A protein surface crowded with charge, on which arginine and lysine lie beside glutamate, aromatic rings and glycine-containing loops, poses a mixed chemical problem: a binder has to make up for the water it displaces from polar groups while also fitting the nonpolar ones. Here the surface belongs to a helix-turn-helix domain-containing protein, and the binder is an antibody Fv.

Target sequence: MKLEDVMTTQEAAERWNVTADSLKQNCRGRVKNGFLEGEFRKSGKMWLVTRQGMERLYGKEIKSL

Starting design: VH: QVQLVQSGAEVKKPGASVKVSCKASGYNLTEYNMHWVRQAPGQGLEWMGRISPDEGVTKYAPRLQDRVTMTRDTSTSTVYMELSSLRSEDTAVYYCARGNDYGPLAYWGQGTTVTVSS VL: DVVMTQSPLSLPVTLGQPASISCKSSQSLQYGNGVSFLHWFQQRPGQSPRRLIYKGSNRDSGVPDRFSGSGSGTDFTLKISRVEAEDVGVYYCMQSLDLPYTFGQGTRLEIK

Here is the predicted structure of the unmutated complex.
């Protein structure tokens, strides 16, 4: 797993054009079909998510033009 | 040195409840889900549920949903599993287990034997 | 629930010979480009389970390289290239894609 494939929910929100709050709620287990173990974890006060997890739930990353 | 240490063996009568504790050390309890898995004598493994200790959000196996409650106390780094309305078929070893960054159930407690007998 | 079916349920093996355990799921455990939410556990007599393999083919730290996992979709295999006496125990596959998490019935490995 490359370092660029793990990110904060704030970074993932920007890269997939979703809200950081919705990703945090997903990490907290409040979404029915959300992140799976190995796709997220809490590090200190921050939630981390993987590219694989984001792509499974939200599709491929939106690339810059 | 992640370590999960469970409370001691319990003997219960049908209809009673049992509460098993799992004390975590070597990491911040809020960083990983905690799961409970049980194993009846001579039988396979059954996932009972999990708790996300950050805010205590739980998911339970549907077979046990009406009888199981999982809680945590972050100040003592401890997770609890309570099973109510005990039956003889609830006789089992109960394990707590924690995932890691790669997947579920990477670290296991030593197990707690619960015997339900009339 | 996702049903996990292991075969064989009993596996007598001569010391030093290979062993192979099959696990089949009632639905695909693979998403997209190859991540499989399938894991293998070993339970030695009298001990807690121990994860050996995560996500189909990745060995956990401290697991001997004689253990390997393979497969995709619904069909998965755990192999032991040369069985040692310490490998005696019960082996379980488990899926973590869909709740509830479910285990196979277990495969009891014994030295004959």
């Amino acid at each position: 797993m490359k370092l660029e494939d793990v990110m904060t929910t704030q970074e993932a929100a920007e890269r997939w054009n979703v809200t950081a709050d919705s990703l945090k709620q997903n990490c907290r287990g409040r979404v029915k079909n959300g992140f799976l173990e190995g796709e997220f974890r809490k590090s200190g006060k921050m939630w981390l998510v993987t590219r694989q997890g984001m792509e499974r739930l939200y599709g491929k990353e939106i690339k810059s033009l | 040195q992640v370590q999960l240490v469970q409370s001691g063996a319990e003997v219960k009568k049908p209809g009673a409840s049992v509460k098993v504790s799992c004390k975590a050390s070597g990491y911040n309890l809020t960083e990983y889900n905690m799961h409970w898995v049980r194993q009846a004598p001579g039988q396979g493994l059954e996932w009972m549920g999990r708790i996300s200790p950050d805010e205590g959000v739980t998911k339970y196996a549907p077979r046990l949903q009406d009888r199981v409650t999982m809680t945590r106390d972050t100040s003592t780094s401890t997770v609890y599993m309570e099973l109510s309305s005990l039956r003889s078929e609830d006789t089992a070893v109960y394990y707590c287990a924690r995932g890691n960054d790669y997947g579920p159930l990477a670290y296991w407690g030593q197990g707690t034997t619960v015997t339900v007998s009339s | 629930d996702v049903v996990m079916t292991q075969s064989p349920l009993s596996l007598p093996v001569t010391l030093g010979q290979p062993a192979s355990i099959s696990c089949k799921s009632s639905q695909s455990l693979q998403y997209g480009n190859g991540v499989s939410f399938l894991h293998w556990f070993q339970q030695r007599p009298g001990q807690s389970p121990r994860r050996l393999i995560y996500k189909g083919s990745n060995r956990d730290s401290g697991v001997p390289d004689r253990f390997s996992g393979s497969g995709s979709g619904t069909d998965f295999t755990l192999k032991i290239s040369r069985v040692e006496a310490e490998d005696v125990g019960v082996y379980y596959c488990m899926q973590s894609l869909d709740l509830p998490y479910t285990f196979g019935q277990g495969t009891r490995l014994e030295i004959k």

Every structure and outcome is a computed prediction, and none is measured in a laboratory. Numbering runs sequentially along each chain, not by an antibody scheme. Binder residues carry VH or VL, and unprefixed residues belong to the target.

In the starting model, VH D54, VH E55 and VH D101 form salt bridges with basic target residues, while VH H35 hydrogen-bonds to E37. VL CDR1 rests against L36, Q52 and R56, and VL K55 hydrogen-bonds to the G38 backbone.

Trial 1 makes VH S52->G in CDR2, and the result is expected to be a far stronger binder. The serine only grazes R28, and the glycine has no persistent contact. Nearby, however, VH P53 now packs against W47, VH D54 against R28 and VH K59 against G29. Glycine's small size or backbone freedom may let the loop settle closer. The mutation is kept.

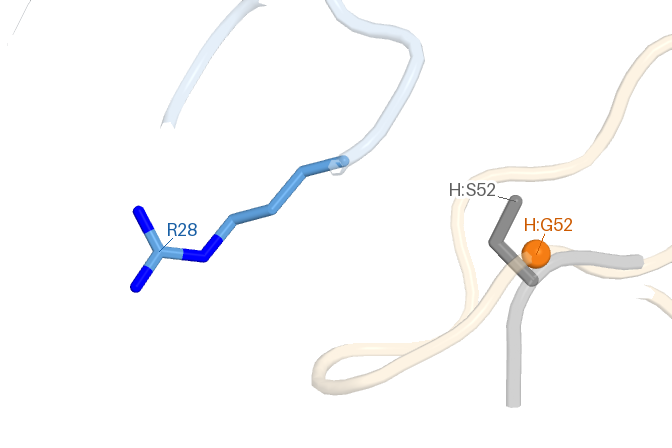
VH S52->G beside R28, with the old side chain gray, the new one orange and the target blue. Here and below, any dashes link polar atoms that lie close in one sampled model; some don't hold up in repeat predictions, and the text doesn't count them.

In trial 2, VH E31->N, VH N33->Y, VH D54->E and VH V57->E are together predicted to be neutral. VH N31 lacks the glutamate's hydrogen bond to the G44 backbone, and VH Y33 trades a hydrogen bond to E37 for packing against F40. VH E54 preserves the salt bridges to R28 and K42, while VH E57 only skims R30, where valine packs. Gains and losses may cancel, and the set is not kept.

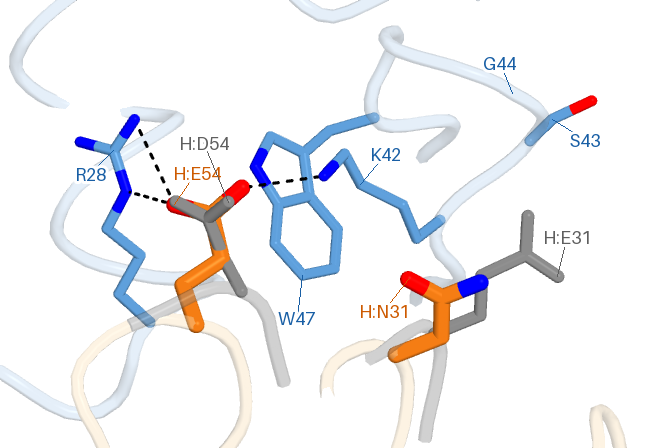
VH D54->E and VH E31->N with R28, K42, G44 and W47.

Trial 3 combines VH N33->Y, VH V57->Y, VH D101->N and VL D98->E, and is predicted to stabilize the complex. In CDR1, VH Y33 gives up the hydrogen bond to E37, but bonds to the backbone of C27 and G29 and lies against G29, E37 and F40. VH Y57 extends the valine's packing to G29 and hydrogen-bonds to R30. VH N101 stays against R41 without the salt bridge, and VL position 98 has no lasting contact either way. The tyrosines plausibly suit this loop by covering it while bonding to it, although no mutation is isolated. All four are carried forward.

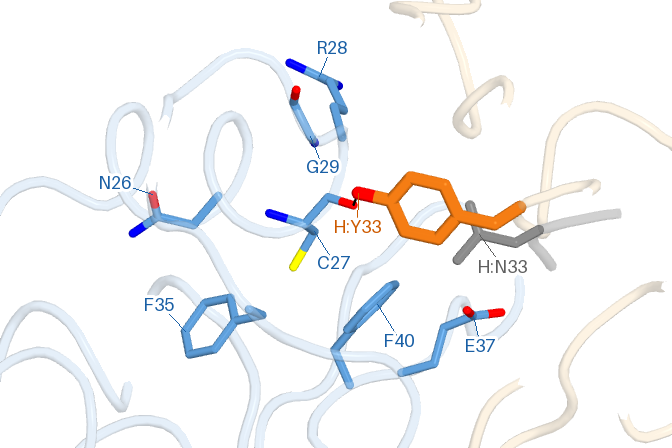
VH N33->Y with C27, G29, E37 and F40.

Trial 4 applies VH Y33->N, VH G52->S, VH Y57->V and VH N101->D, which are predicted to be strongly deleterious. These reversions remove the rings covering G29, R30 and F40, along with the CDR2 glycine. The variant cannot be placed reliably on the target, so its contacts are unknown. It is discarded.

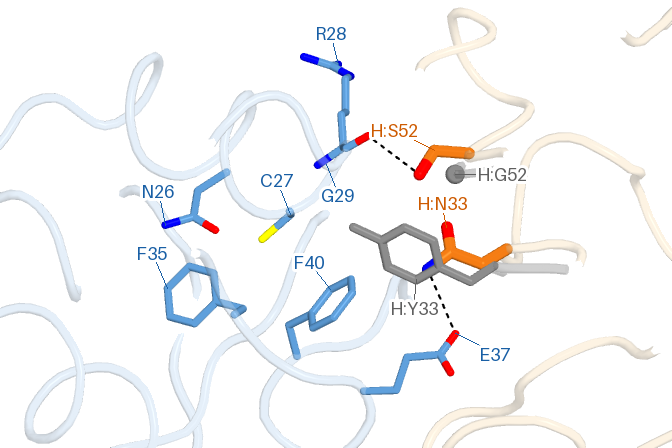
VH Y33->N and VH G52->S with C27, R28, G29, E37 and F40.

With VH E31->W and VH P53->Y, the trial 5 variant is expected to be a much weaker binder than the best design so far. The tryptophan loses the glutamate's contact with K42. VH Y53 meets F40 and W47 where proline meets R28 and W47, and neighboring VH D54 loses its packing and salt bridge with R28. The larger ring may displace CDR2, but either mutation could be responsible, and neither is kept.

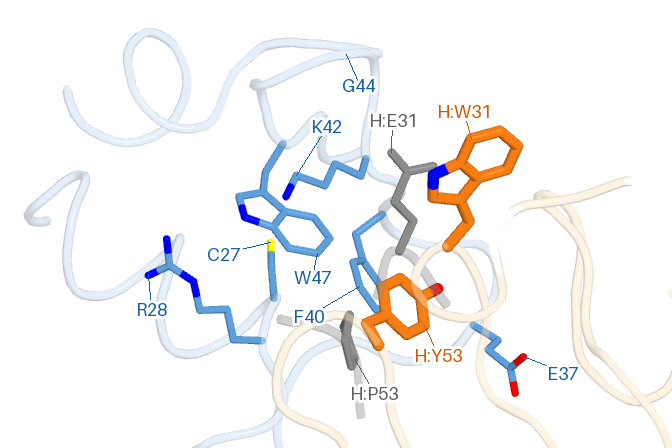
VH P53->Y and VH E31->W with R28, F40, K42 and W47.

Trial 6 introduces VH Y33->N, VH G103->D, VL Y31->W and VL K55->E, and is predicted to destabilize the complex severely. No dependable arrangement emerges, and the set is dropped. The mutations remove side chains that bond to the backbone of C27, G29 and G38, and alter the ring against R56. The new acids might also be repelled by E37.

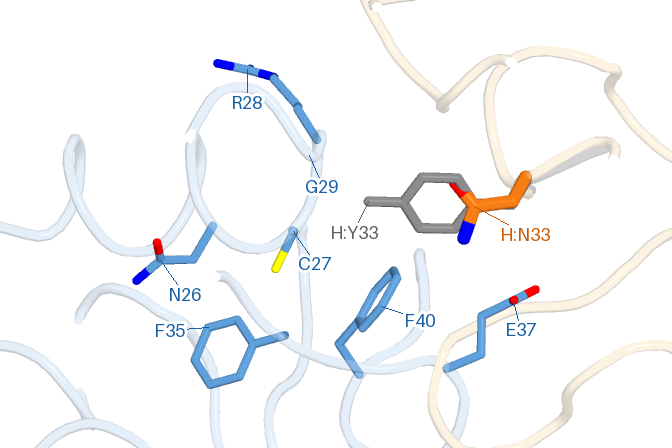
VH Y33->N, overlaid on the earlier design's pose, with C27, G29, E37 and F40.

The trial 7 pair, VH Y102->A and VL L97->I, is predicted to be deleterious. Both CDR3 positions touch the target only lightly before and after, the first near E37 and G38 and the second near L36. Some contacts even appear elsewhere, including a hydrogen bond from VH Y32 to R41, so the contacts do not explain the result. The pair is rejected.

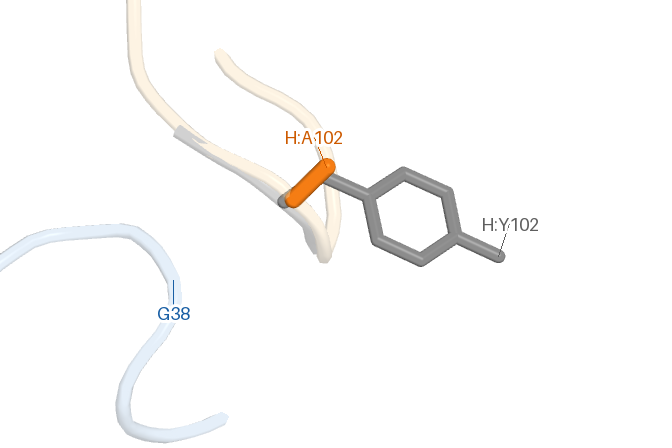
VH Y102->A beside G38.

Trial 8 makes VH Y33->H alone, and a weaker binder is expected. Histidine still lies against E37 and F40 and adds a hydrogen bond to E37, but the bonds to the C27 and G29 backbone disappear. VH P53 and VH D54 also stop packing against R28. The shorter side chain probably cannot span the distance from F40 to that backbone, and tyrosine stays.

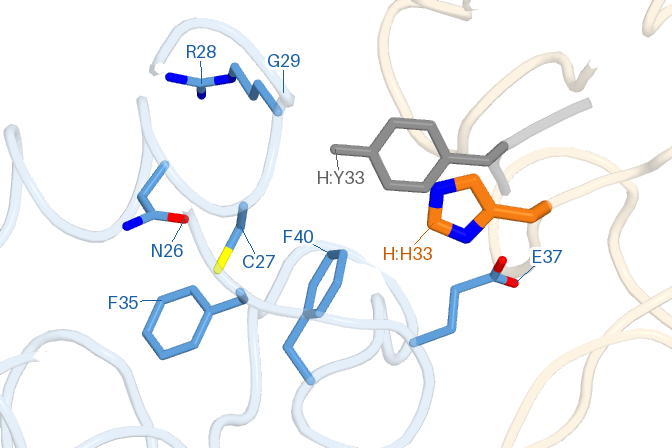
VH Y33->H with C27, R28, G29, E37 and F40.

In trial 9, VH Y33->G, VH D54->A, VH G99->K and VH Y102->M are predicted to destabilize the complex greatly. They delete the tyrosine that bonds to the target backbone and the acid that pairs with R28 and K42, and alter CDR3 near E37. Those deletions are plausible causes, but the modelled placement is too uncertain to show new contacts. None is retained.

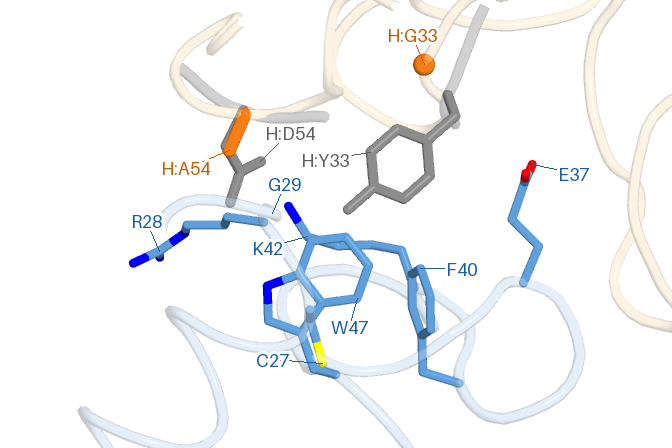
VH Y33->G and VH D54->A, overlaid on the earlier design's pose, with C27, R28, G29 and K42.

Trial 10, VL V35->Y in CDR1, is predicted to be neutral. Tyrosine rests against the helical residue Q52 just as valine does, which suggests room for a ring but little reward for one. New contacts from VH K59 to the G29 backbone and from VL F37 to R56 bring no evident advantage, and valine remains.

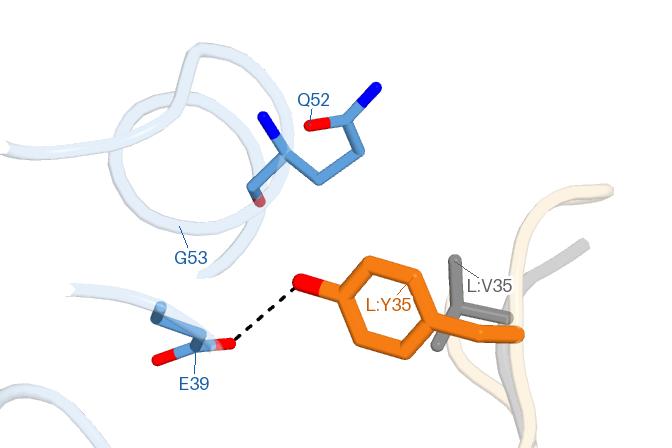
VL V35->Y with E39, Q52 and G53.

Trial 11 pairs VH D54->L with VL K55->G and is expected to give a far weaker binder. Leucine keeps the contact with W47 but cannot form salt bridges with R28 and K42, and glycine loses the lysine's hold on G38. VH Y33 also loses its backbone hydrogen bonds. Nonpolar packing seems a poor substitute for charge here, although the two effects cannot be separated. Both mutations are discarded.

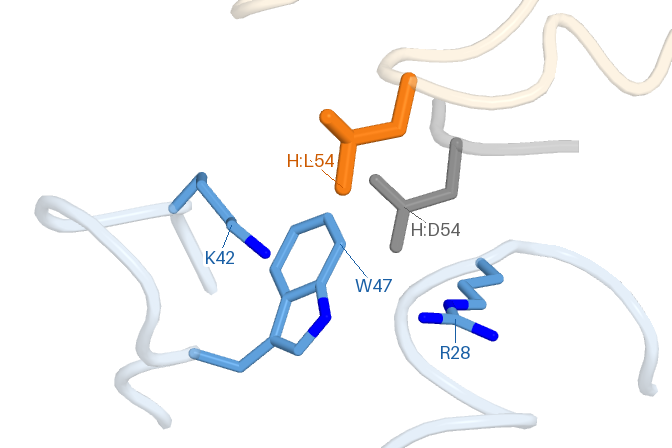
VH D54->L with R28, K42 and W47.

In trial 12, VH E31->Y and VH N100->D are predicted to be beneficial. VH Y31 keeps the packing against K42, on a target strand, and adds a hydrogen bond to the G44 backbone. VH D100 brushes E37 as well as G38, and VL F37 gains contact with R56. An aromatic ring may suit the lysine's long aliphatic stem, but the credit belongs to the pair. Both join the best design so far.

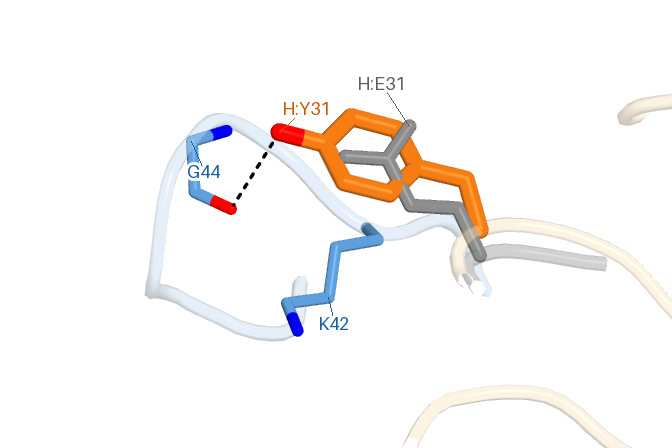
VH E31->Y with K42 and G44.

Trial 13 makes VH G99->K and VL F37->W, which are predicted to destabilize the complex sharply. Where glycine hardly reaches E37, lysine packs against E37 and F40 and bonds to the F40 backbone. The tryptophan keeps L36 and E39 but loses R56. Meanwhile VH D54 loses its packing with W47, and VH Y57 its packing with R28 and bond to R30. The added bulk may shift CDR2 out of position, and the pair is dropped.

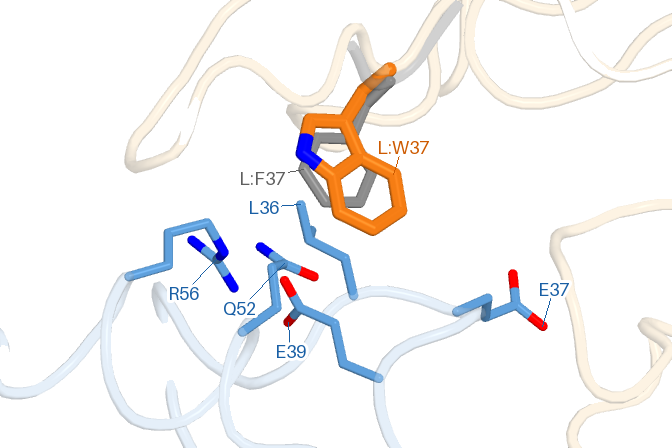
VL F37->W with L36, E39 and R56.

With VH Y31->E, VH Y33->F, VH Y57->V and VH Y102->L, the trial 14 variant is expected to be a weaker binder. VH F33 preserves the ring packing but has no hydroxyl for the C27 and G29 backbone. VH E31 and VH V57 lack the hydrogen bonds to G44 and R30, respectively, while VH L102 remains peripheral. The lost bonds offer a likely explanation, and the tyrosines are retained.

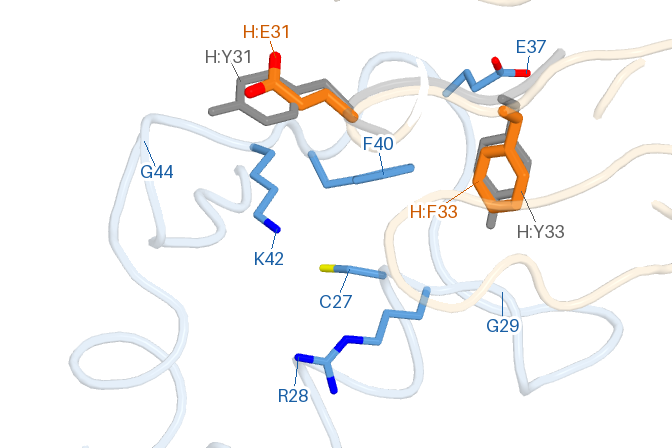
VH Y33->F and VH Y31->E with C27, G29, F40, K42 and G44.

Trial 15 combines VH R50->Y, VH P53->N, VL S96->D and VL L97->W, and is predicted to be highly deleterious. VH position 50 has no stable contact before or after, VL D96 sits loosely by L36 and E37, and VL W97 gains packing against R56. VH N53, however, loses the proline's close fit with R28 and W47, and VH Y33 loses its backbone bonds. Disruption around VH CDR2 may outweigh the gain, and the set is rejected.

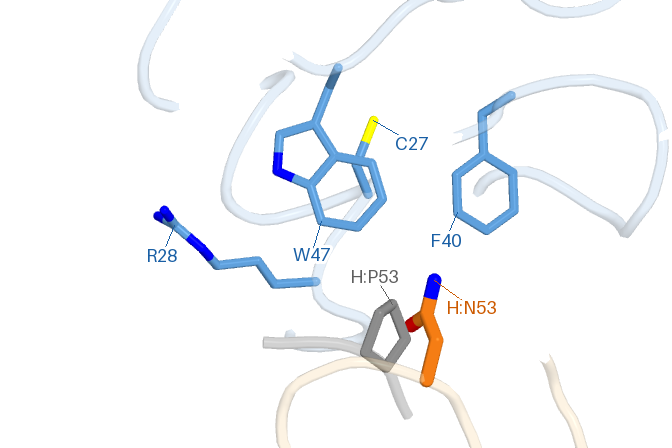
VH P53->N with C27, R28, F40 and W47.

The overall best design comes from trial 12 and carries VH E31->Y, VH N33->Y, VH S52->G, VH V57->Y, VH N100->D, VH D101->N and VL D98->E. It is expected to be a far stronger binder than the starting design, with moderate confidence in its modelled interface.

Final design: VH: QVQLVQSGAEVKKPGASVKVSCKASGYNLTYYYMHWVRQAPGQGLEWMGRIGPDEGYTKYAPRLQDRVTMTRDTSTSTVYMELSSLRSEDTAVYYCARGDNYGPLAYWGQGTTVTVSS VL: DVVMTQSPLSLPVTLGQPASISCKSSQSLQYGNGVSFLHWFQQRPGQSPRRLIYKGSNRDSGVPDRFSGSGSGTDFTLKISRVEAEDVGVYYCMQSLELPYTFGQGTRLEIK

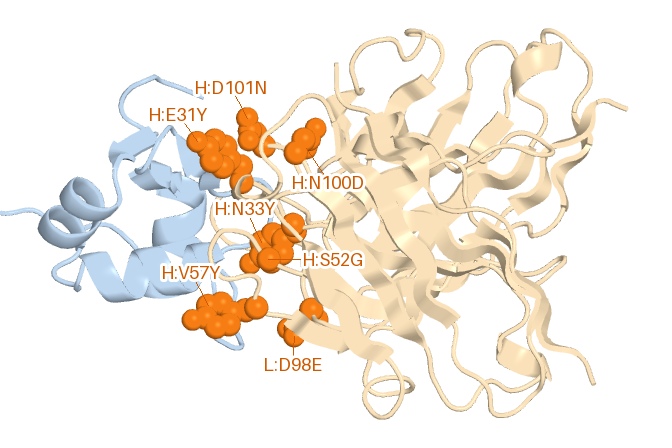
The final complex, with the target pale blue, the binder pale orange and side chains that differ from the start as orange spheres.

Against this target, the predictions favor an interface carried by VH CDR1 and CDR2. The clearest preferences are glycine at VH 52 and tyrosine at VH 33, where it reaches both F40 and the backbone of C27 and G29. Tyrosines at VH 31 and VH 57, facing K42 and R30, are supported only in combination with other mutations. The same holds for proline at VH 53 against W47, an acid at VH 54 between R28 and K42, and the supporting contacts of VL F37 and VL K55. The predictions disfavor shortening VH Y33, as well as combinations that remove the VH 54 charge, replace VH P53 or VH Y102, or put lysine at VH 99, even when new contacts appear elsewhere.